# Editing a helical minibinder against a MerR family regulator

How do you cover a patch of exposed aromatic and aliphatic side chains while also satisfying the amides and backbone groups scattered around it? That was the problem posed by this site on a MerR family DNA-binding transcriptional regulator from Turicibacter sanguinis. All structures and outcomes here were computed, not measured.

Target sequence: MTDTIYKPKEFAEKLGVSVKTLQRWDNDGTLIANRTLGNRRYYTYNQYLEYKGLTSSINTKKVVMYVRVENKKHDTILSEQINFIYNYANAKGLIIDKVIKEYGLGSDFNRKEWNQLIEDVIQQKVGTIIIPHKNVFINSNFEWFENLITNLNANIIVLNNELLAPKR

Starting binder: SKYEEEEKRLEKMMNEIYEDFLEALAKYRELLKREREGPSEEVEKEIKKIIKELLEIIKELEELFEKLEEVQEKKRKSQ

Structure prediction before any mutation:
């Protein structure tokens, strides 16, 4: 069961990354490739499971911030949202892996970055979402989406800063 | 009012689709457990399929939330 091996292209396809990403990870120590006698890289099924294990634990999943304002006229508020979340994260010893910025209405469920975030949660890539106010995430029915996110083994940290809440 | 009745109908639909979500999620969790037991092309195909099903269910919920917000706004304006 653990004897299955993969060539770099096969393993990259299985992880959903590029071969260049695998080479970078081998070189920087993130995921070290095994070598044949001919010095060719190969990977094992156990390494695939270890990668999935690292991305499936809430403590090892990505911590992201999601910030949103209606449009670019409100960029100052967006920057304040980002700074507020960084101050919170620094105080709590949290490292933010990704800053997700979006322009659009809280009632627009076709928002590109919001939809990509939901997909990343389903795929267990994101474990913690930090938002400055619930209206940043969605204008209404936040509790329904919070429950959905929790069932997908992630959580939302809401900082409840009314001064940074988008109007729409 | 007609807006209150529509609101209740949409909330009932949301609850029904949420149950579909929980059922699909249970299947997804079982497939992830089977994946840990070893490589299987069948399990990999099923996982891809269930992720698509989860995304579709979530999209249905998103559409209902949009409709619900529209009804709630009309309700506020009619008051």
């Amino acid at each position: 069961m653990t004897d299955t091996i993969y060539k770099p292209k096969e393993f990259a396809e299985k992880l959903g990354v590029s071969v260049k990403t695998l080479q970078r990870w081998d070189n920087d120590g993130t995921l070290i490739a095994n070598r044949t006698l001919g010095n060719r890289r190969y990977y094992t099924y156990n390494q695939y499971l270890e990668y999935k294990g690292l991305t499936s634990s809430i403590n090892t999943k990505k911590v992201v911030m999601y910030v949103r304002v209606e449009n670019k006229k409100h960029d100052t508020i967006l920057s304040e949202q980002i700074n507020f979340i960084y101050n919170y994260a620094n105080a709590k010893g949290l490292i933010i892996d990704k800053v997700i910025k979006e322009y659009g209405l809280g009632s627009d469920f076709n928002r590109k970055e919001w939809n990509q975030l939901i997909e990343d949660v389903i795929q267990q890539k994101v474990g913690t979402i930090i938002i400055p106010h619930k209206n940043v995430f969605i204008n209404s029915n936040f509790e329904w989406f919070e429950n959905l996110i929790t069932n997908l083994n992630a959580n939302i940290i809401v900082l409840n800063n009314e001064l940074l809440a988008p109007k729409r | 009012s007609k807006y209150e009745e529509e609101e209740k109908r949409l909330e009932k639909m949301m609850n029904e689709i949420y149950e579909d979500f929980l059922e699909a999620l249970a299947k997804y969790r079982e497939l992830l457990k089977r994946e840990r037991e070893g490589p299987s092309e069948e399990v990999e195909k099923e996982i891809k399929k269930i992720i698509k099903e989860l995304l579709e269910i979530i999209k249905e919920l998103e559409e209902l939330f949009e409709k619900l917000e529209e009804v709630q706004e009309k309700k506020r304006k009619s008051q």

Below, residues numbered above 100 are the target's, and the rest are the binder's unless marked otherwise. The binder's first helix lay along W144, L148 and N151, and its second ran past I122 toward F109. Each round edited the running best, initially the starting design.

## 1. F21L and K59Y

F21L with K59Y was predicted to be strongly unfavorable and was dropped. F21 had rested against L148, N151 and L152, while K59 only grazed the target near F109. The variant could not be placed reliably. Leucine may have filled the ring's space poorly, though either edit could have been responsible.

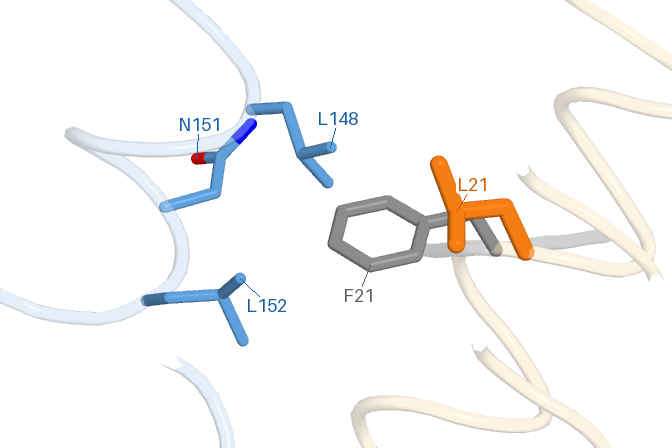
F21L beside target L148, N151 and L152, with the old side chain gray, the new one orange and target residues blue. The close-ups each come from a single predicted structure, whose polar contacts are dashed; the text goes by what most predictions agree on, which may be fewer bonds.

## 2. P39W and I58R

With P39W and I58R, binding was likely to be much poorer, so neither stayed. P39, in the loop, had touched target T4 and Y45, and I58 had sat among I118, I122 and L148. No dependable pose emerged, plausibly because a charged arginine is costly to bury among aliphatic groups.

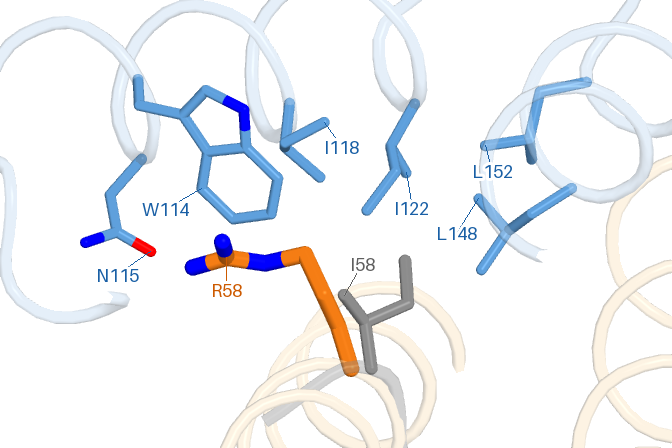
I58R, laid onto the earlier design's pose, near target I118, I122 and L148.

## 3. P39Y and I51S

When P39Y and I51S were introduced, the predicted complex was far weaker, and both were discarded. The binder's placement became uncertain. Serine may have given up I51's nonpolar contact with I122, and losing proline may have loosened the loop.

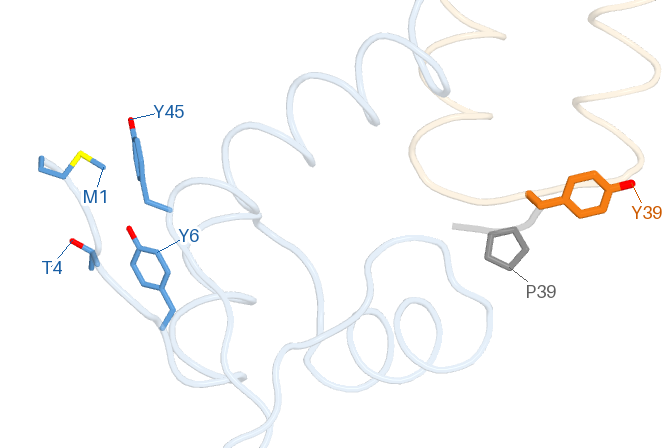
P39Y near target M1, T4, Y6 and Y45.

## 4. L22S and L32T

The computed effect of L22S with L32T was strongly unfavorable, and the start remained the running best. L22 had only brushed N151, and L32, S22 and T32 had no stable partner. Elsewhere, some contacts formed, but M14 and N15 left W144 and F21 left L152. Perhaps the leucines had supported the helix, since serine and threonine are poorer helix formers.

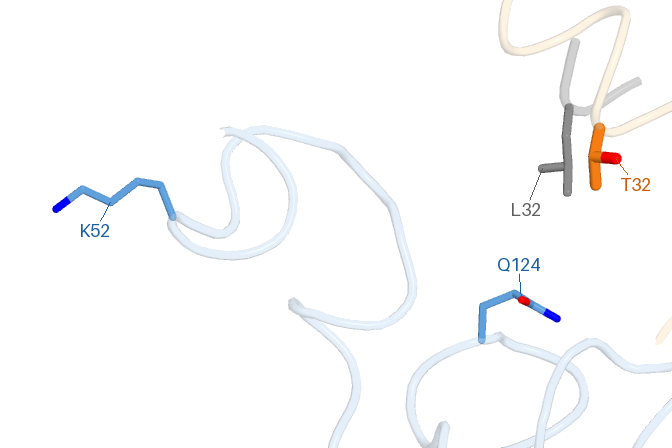
L32T near target K52 and Q124.

## 5. M14F and E66S

With M14F and E66S, binding was expected to be poorer, and the pair was dropped. F14 lay against W144 as methionine had, but S66 hardly reached F109, which glutamate had leaned on. Among other shifts, Y18 lost its hydrogen bond to N151, which may have contributed.

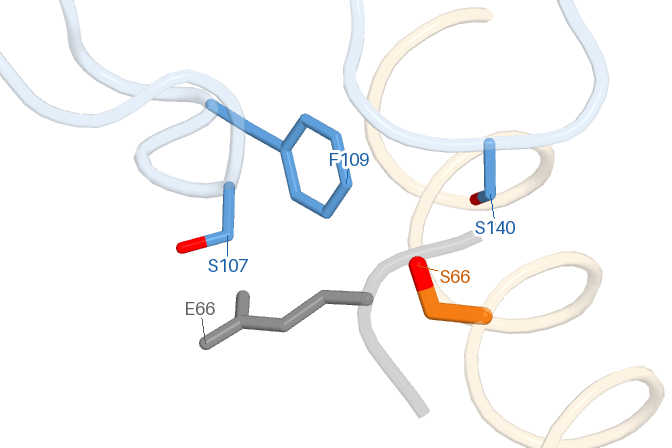
E66S near target S107, F109 and S140.

## 6. F21H and E69Q

Introducing F21H and E69Q made the modelled complex far weaker, so neither was kept. No reliable pose remained. E69 had been marginal, whereas F21 had covered L148 and L152, suggesting that a smaller, polar ring suited those leucines badly.

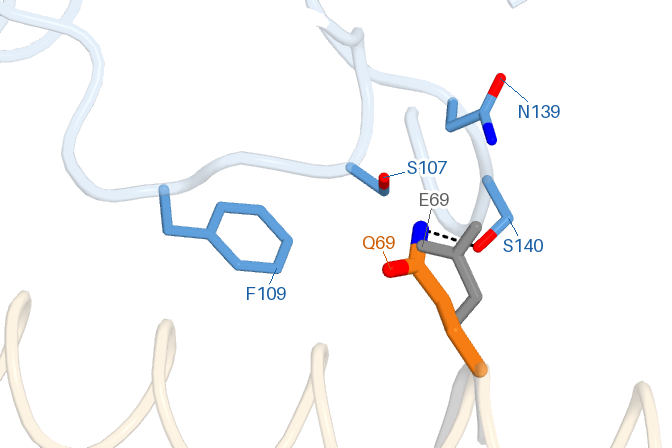
E69Q near target S107, F109, N139 and S140.

## 7. E37L and I51L

E37L with I51L was predicted to be highly unfavorable and was set aside. E37 had only skimmed target M1, and I51 had met I122. The variant found no convincing placement. Branching at position 51 may have mattered, but the contacts did not explain so large a loss.

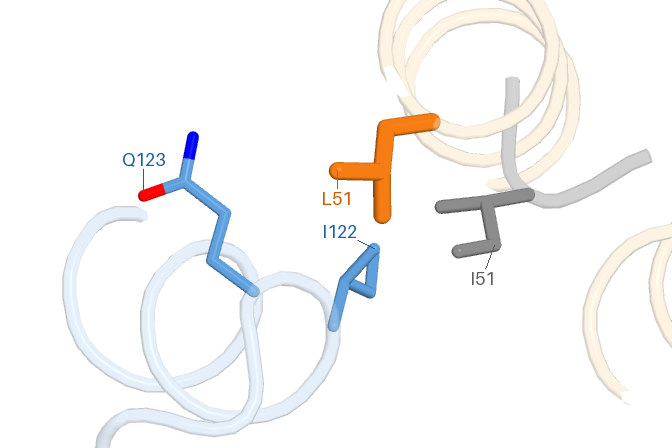
I51L beside target I122 and Q123.

## 8. N15D and I58Q

With N15D and I58Q, binding was likely to be far poorer, and both were rejected. N15 had lain against W144, and I58 against I118, I122 and L148. The new pose was uncertain, but a charge beside the tryptophan and an amide in the aliphatic patch could each have been costly to strip of water.

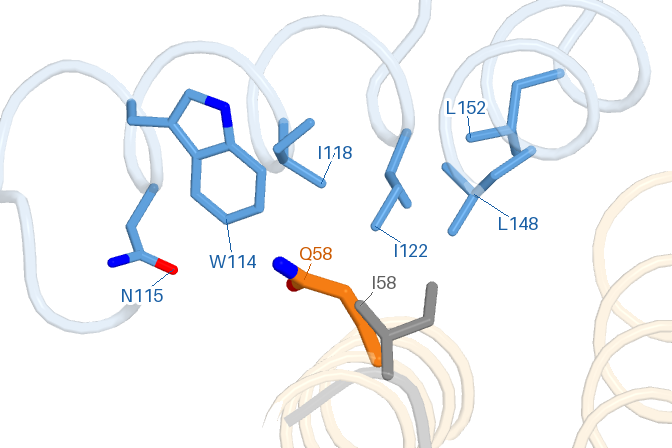
I58Q near target I118, I122 and L148.

## 9. L54K and Q72H

When L54K and Q72H went in, the predicted complex was much weaker, leaving the running best unchanged. L54 had pressed on I122, while Q72 had no lasting contact. No trustworthy pose resulted, and lysine's charge beside I122 seemed the likelier cause.

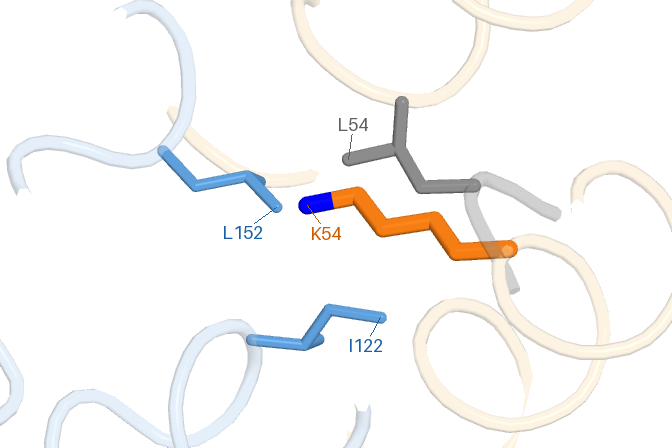
L54K near target I122 and L152.

## 10. Y18H and L54F

The computed effect of Y18H with L54F was strongly unfavorable, and neither advanced. Y18 had covered W144 and L148 while hydrogen bonding to N151. The variant could not be positioned with confidence. Histidine may have been too short for both jobs, or phenylalanine too bulky beside I122.

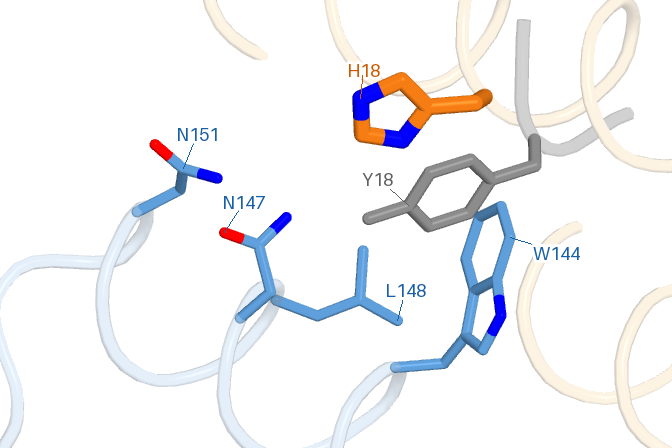
Y18H near target W144, N147, L148 and N151.

## 11. L55I and E62K

With L55I and E62K, binding was expected to be better, and this became the running best. K62 kept glutamate's contacts with F109, W114 and F145 and added a hydrogen bond to N115. Lysine plausibly suited the spot, offering a hydrocarbon stem to the rings and an amine to the amide.

I55 kept E119 but lost I122. Meanwhile, I51 reached Q123 and L61 reached W144, while N15 left W144 and E35 released target Y45 and K52. Neither edit could be credited alone.

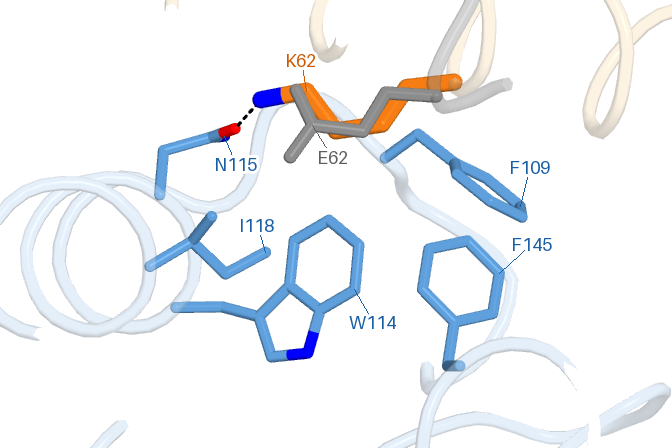
E62K among target F109, W114, N115 and F145.

## 12. Y18N and G38V

Introducing Y18N and G38V gave a far weaker predicted complex, which was discarded. N18 hydrogen bonded to W144 but lacked tyrosine's packing there and its bond to N151. F21 also slipped off N151 and L152. Position 38 had no stable contact before or after, so the missing ring was the more plausible cause.

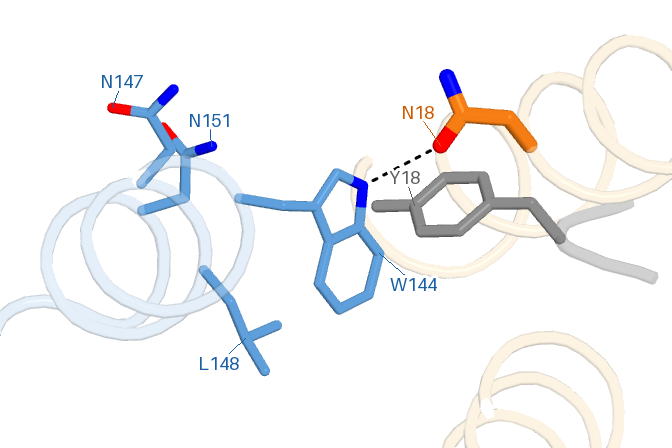
Y18N near target W144, N147, L148 and N151.

## 13. G38R and E66Q

G38R with E66Q was predicted to be roughly neutral and was not adopted. Position 38 still had no steady partner, and Q66 only brushed F109, where glutamate had packed. That contact apparently counted for little.

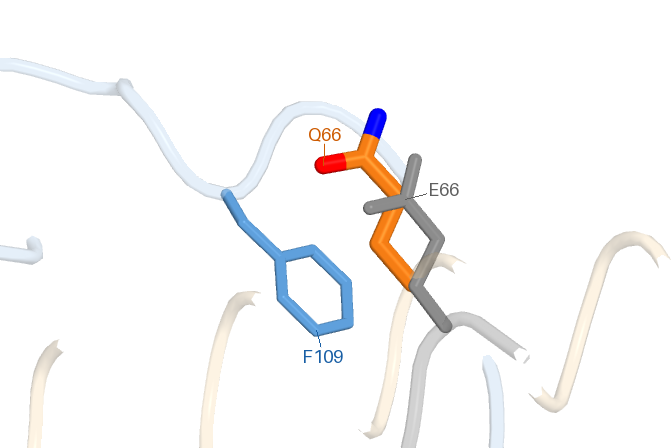
E66Q beside target F109.

## 14. R29Q and G38L

With R29Q and G38L, binding was likely to be comparable, so the running best stood. Q29 lost arginine's hydrogen bond to the N151 backbone, L38 engaged nothing consistently, and E66 came off F109. These losses seemed cheap, or were offset in ways the contacts did not show.

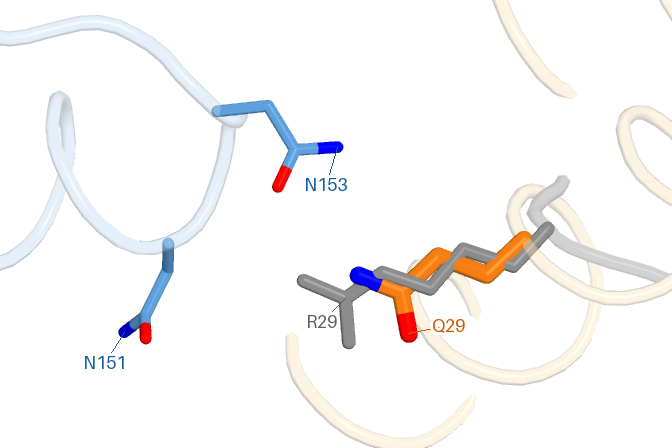
R29Q near target N151 and N153.

## 15. P39V and L68H

When P39V and L68H were introduced, the modelled complex was much weaker, and both were dropped. V39 touched target K14, as proline did in the running best, and H68 grazed N141, where leucine had made no stable contact. Packing around W144 and L148 was reshuffled. An altered loop or helix pairing was possible, but the contacts gave no clear explanation.

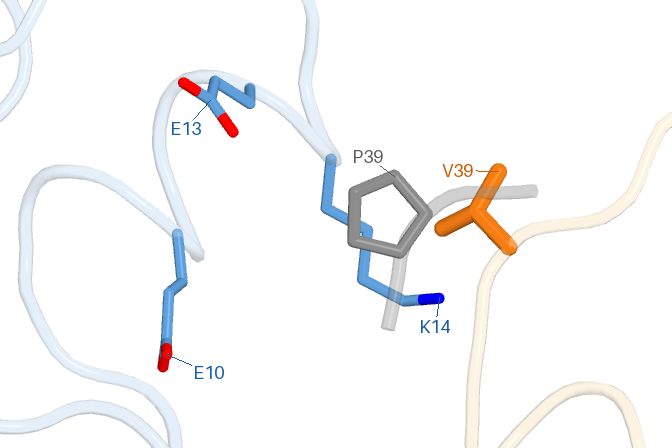
P39V near target E10, E13 and K14.

## 16. L22F and E66I

The computed effect of L22F with E66I was strongly unfavorable, so neither was retained. F22 pressed on N151, which leucine had barely reached, and I66 kept the contact with F109. However, Y18 lost its hydrogen bond to N151 and I58 left L148. The added ring may have crowded a useful polar interaction.

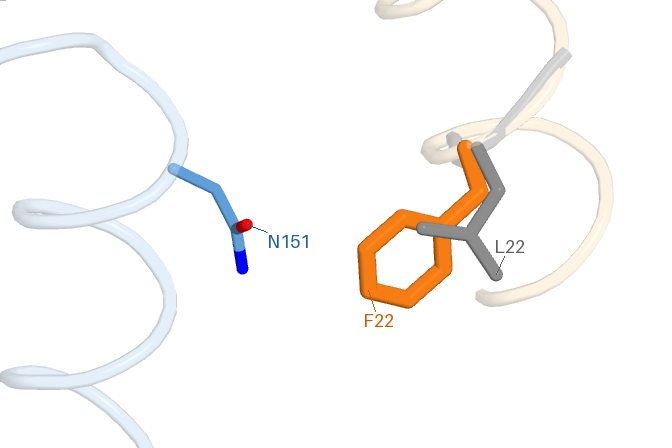
L22F beside target N151, with the old binder laid onto the new pose.

## 17. E44R and E66Q

With E44R and E66Q, binding was expected to be better, and both joined the running best. Neither E44 nor R44 held a steady contact, and Q66 eased away from F109, so the contacts did not explain the gain. E66Q had been about neutral alongside G38R, hinting at a role for E44R, perhaps through longer-range electrostatics.

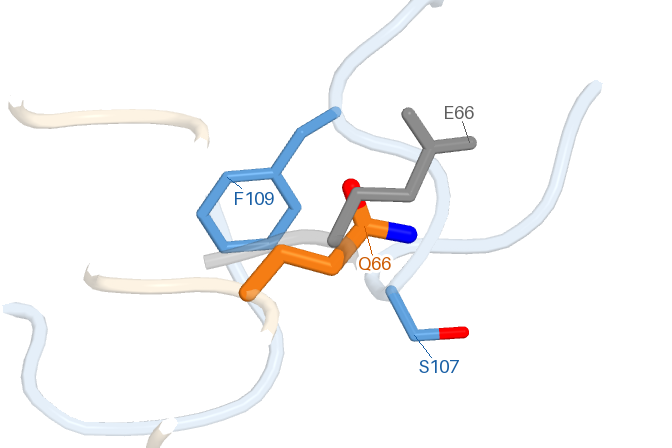
E66Q near target S107 and F109.

## 18. R29Y and I58V

When R29Y and I58V were introduced, the predicted complex was tighter, and both were kept. Y29 preserved the hydrogen bond to the N151 backbone and added packing against N153. V58 lost L148 but held I122, remaining nonpolar where arginine and glutamine had not. Y28 gained Q124 and I55 regained I122, while K62 left F145. The helices may have settled more snugly, though the edits' shares could not be separated.

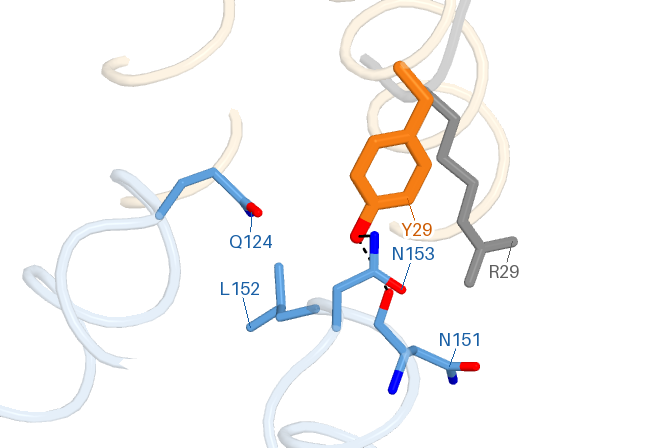
R29Y near target Q124, N151, L152 and N153.

## What the predictions favor

The best design came from round 18. It carried R29Y, E44R, L55I, I58V, E62K and E66Q, had a confidently modelled interface, and was predicted to bind far better than the start.

Final binder: SKYEEEEKRLEKMMNEIYEDFLEALAKYYELLKREREGPSEEVRKEIKKIIKELIEIVKELKELFQKLEEVQEKKRKSQ

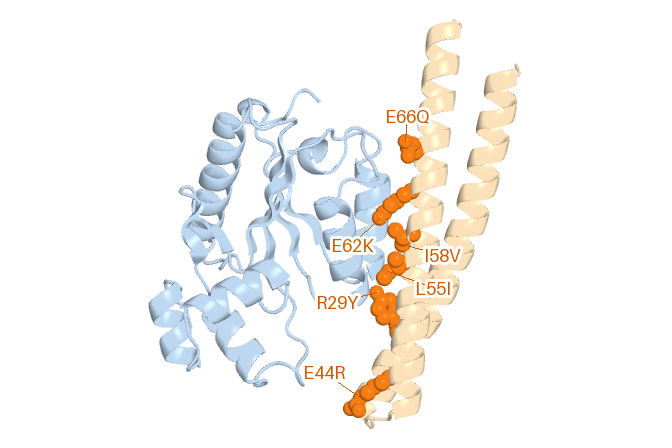
The final complex, with the target pale blue, the binder pale orange and side chains that differ from the start as orange spheres.

On the first helix, the predictions favor aromatics: Y18 against W144 and bonded to N151, F21 over L148 and L152, and Y28 and Y29 bonded to the target backbone. On the second, they favor aliphatic residues at 51, 54, 55 and 58 around I122 and Q123, with lysine at 62 crossing F109 and W114 to reach N115. F65, never edited, covered F109, W144 and F145, while E69 bonded to S140 and N141.

Because edits came in pairs, the cautions are inferences. The predictions argue against shrinking the rings at 18 or 21, putting polar groups at 51, 54 or 58, adding bulk at 22 or 54, and replacing P39 or leucines 22, 32 and 68, even where these hardly meet the target.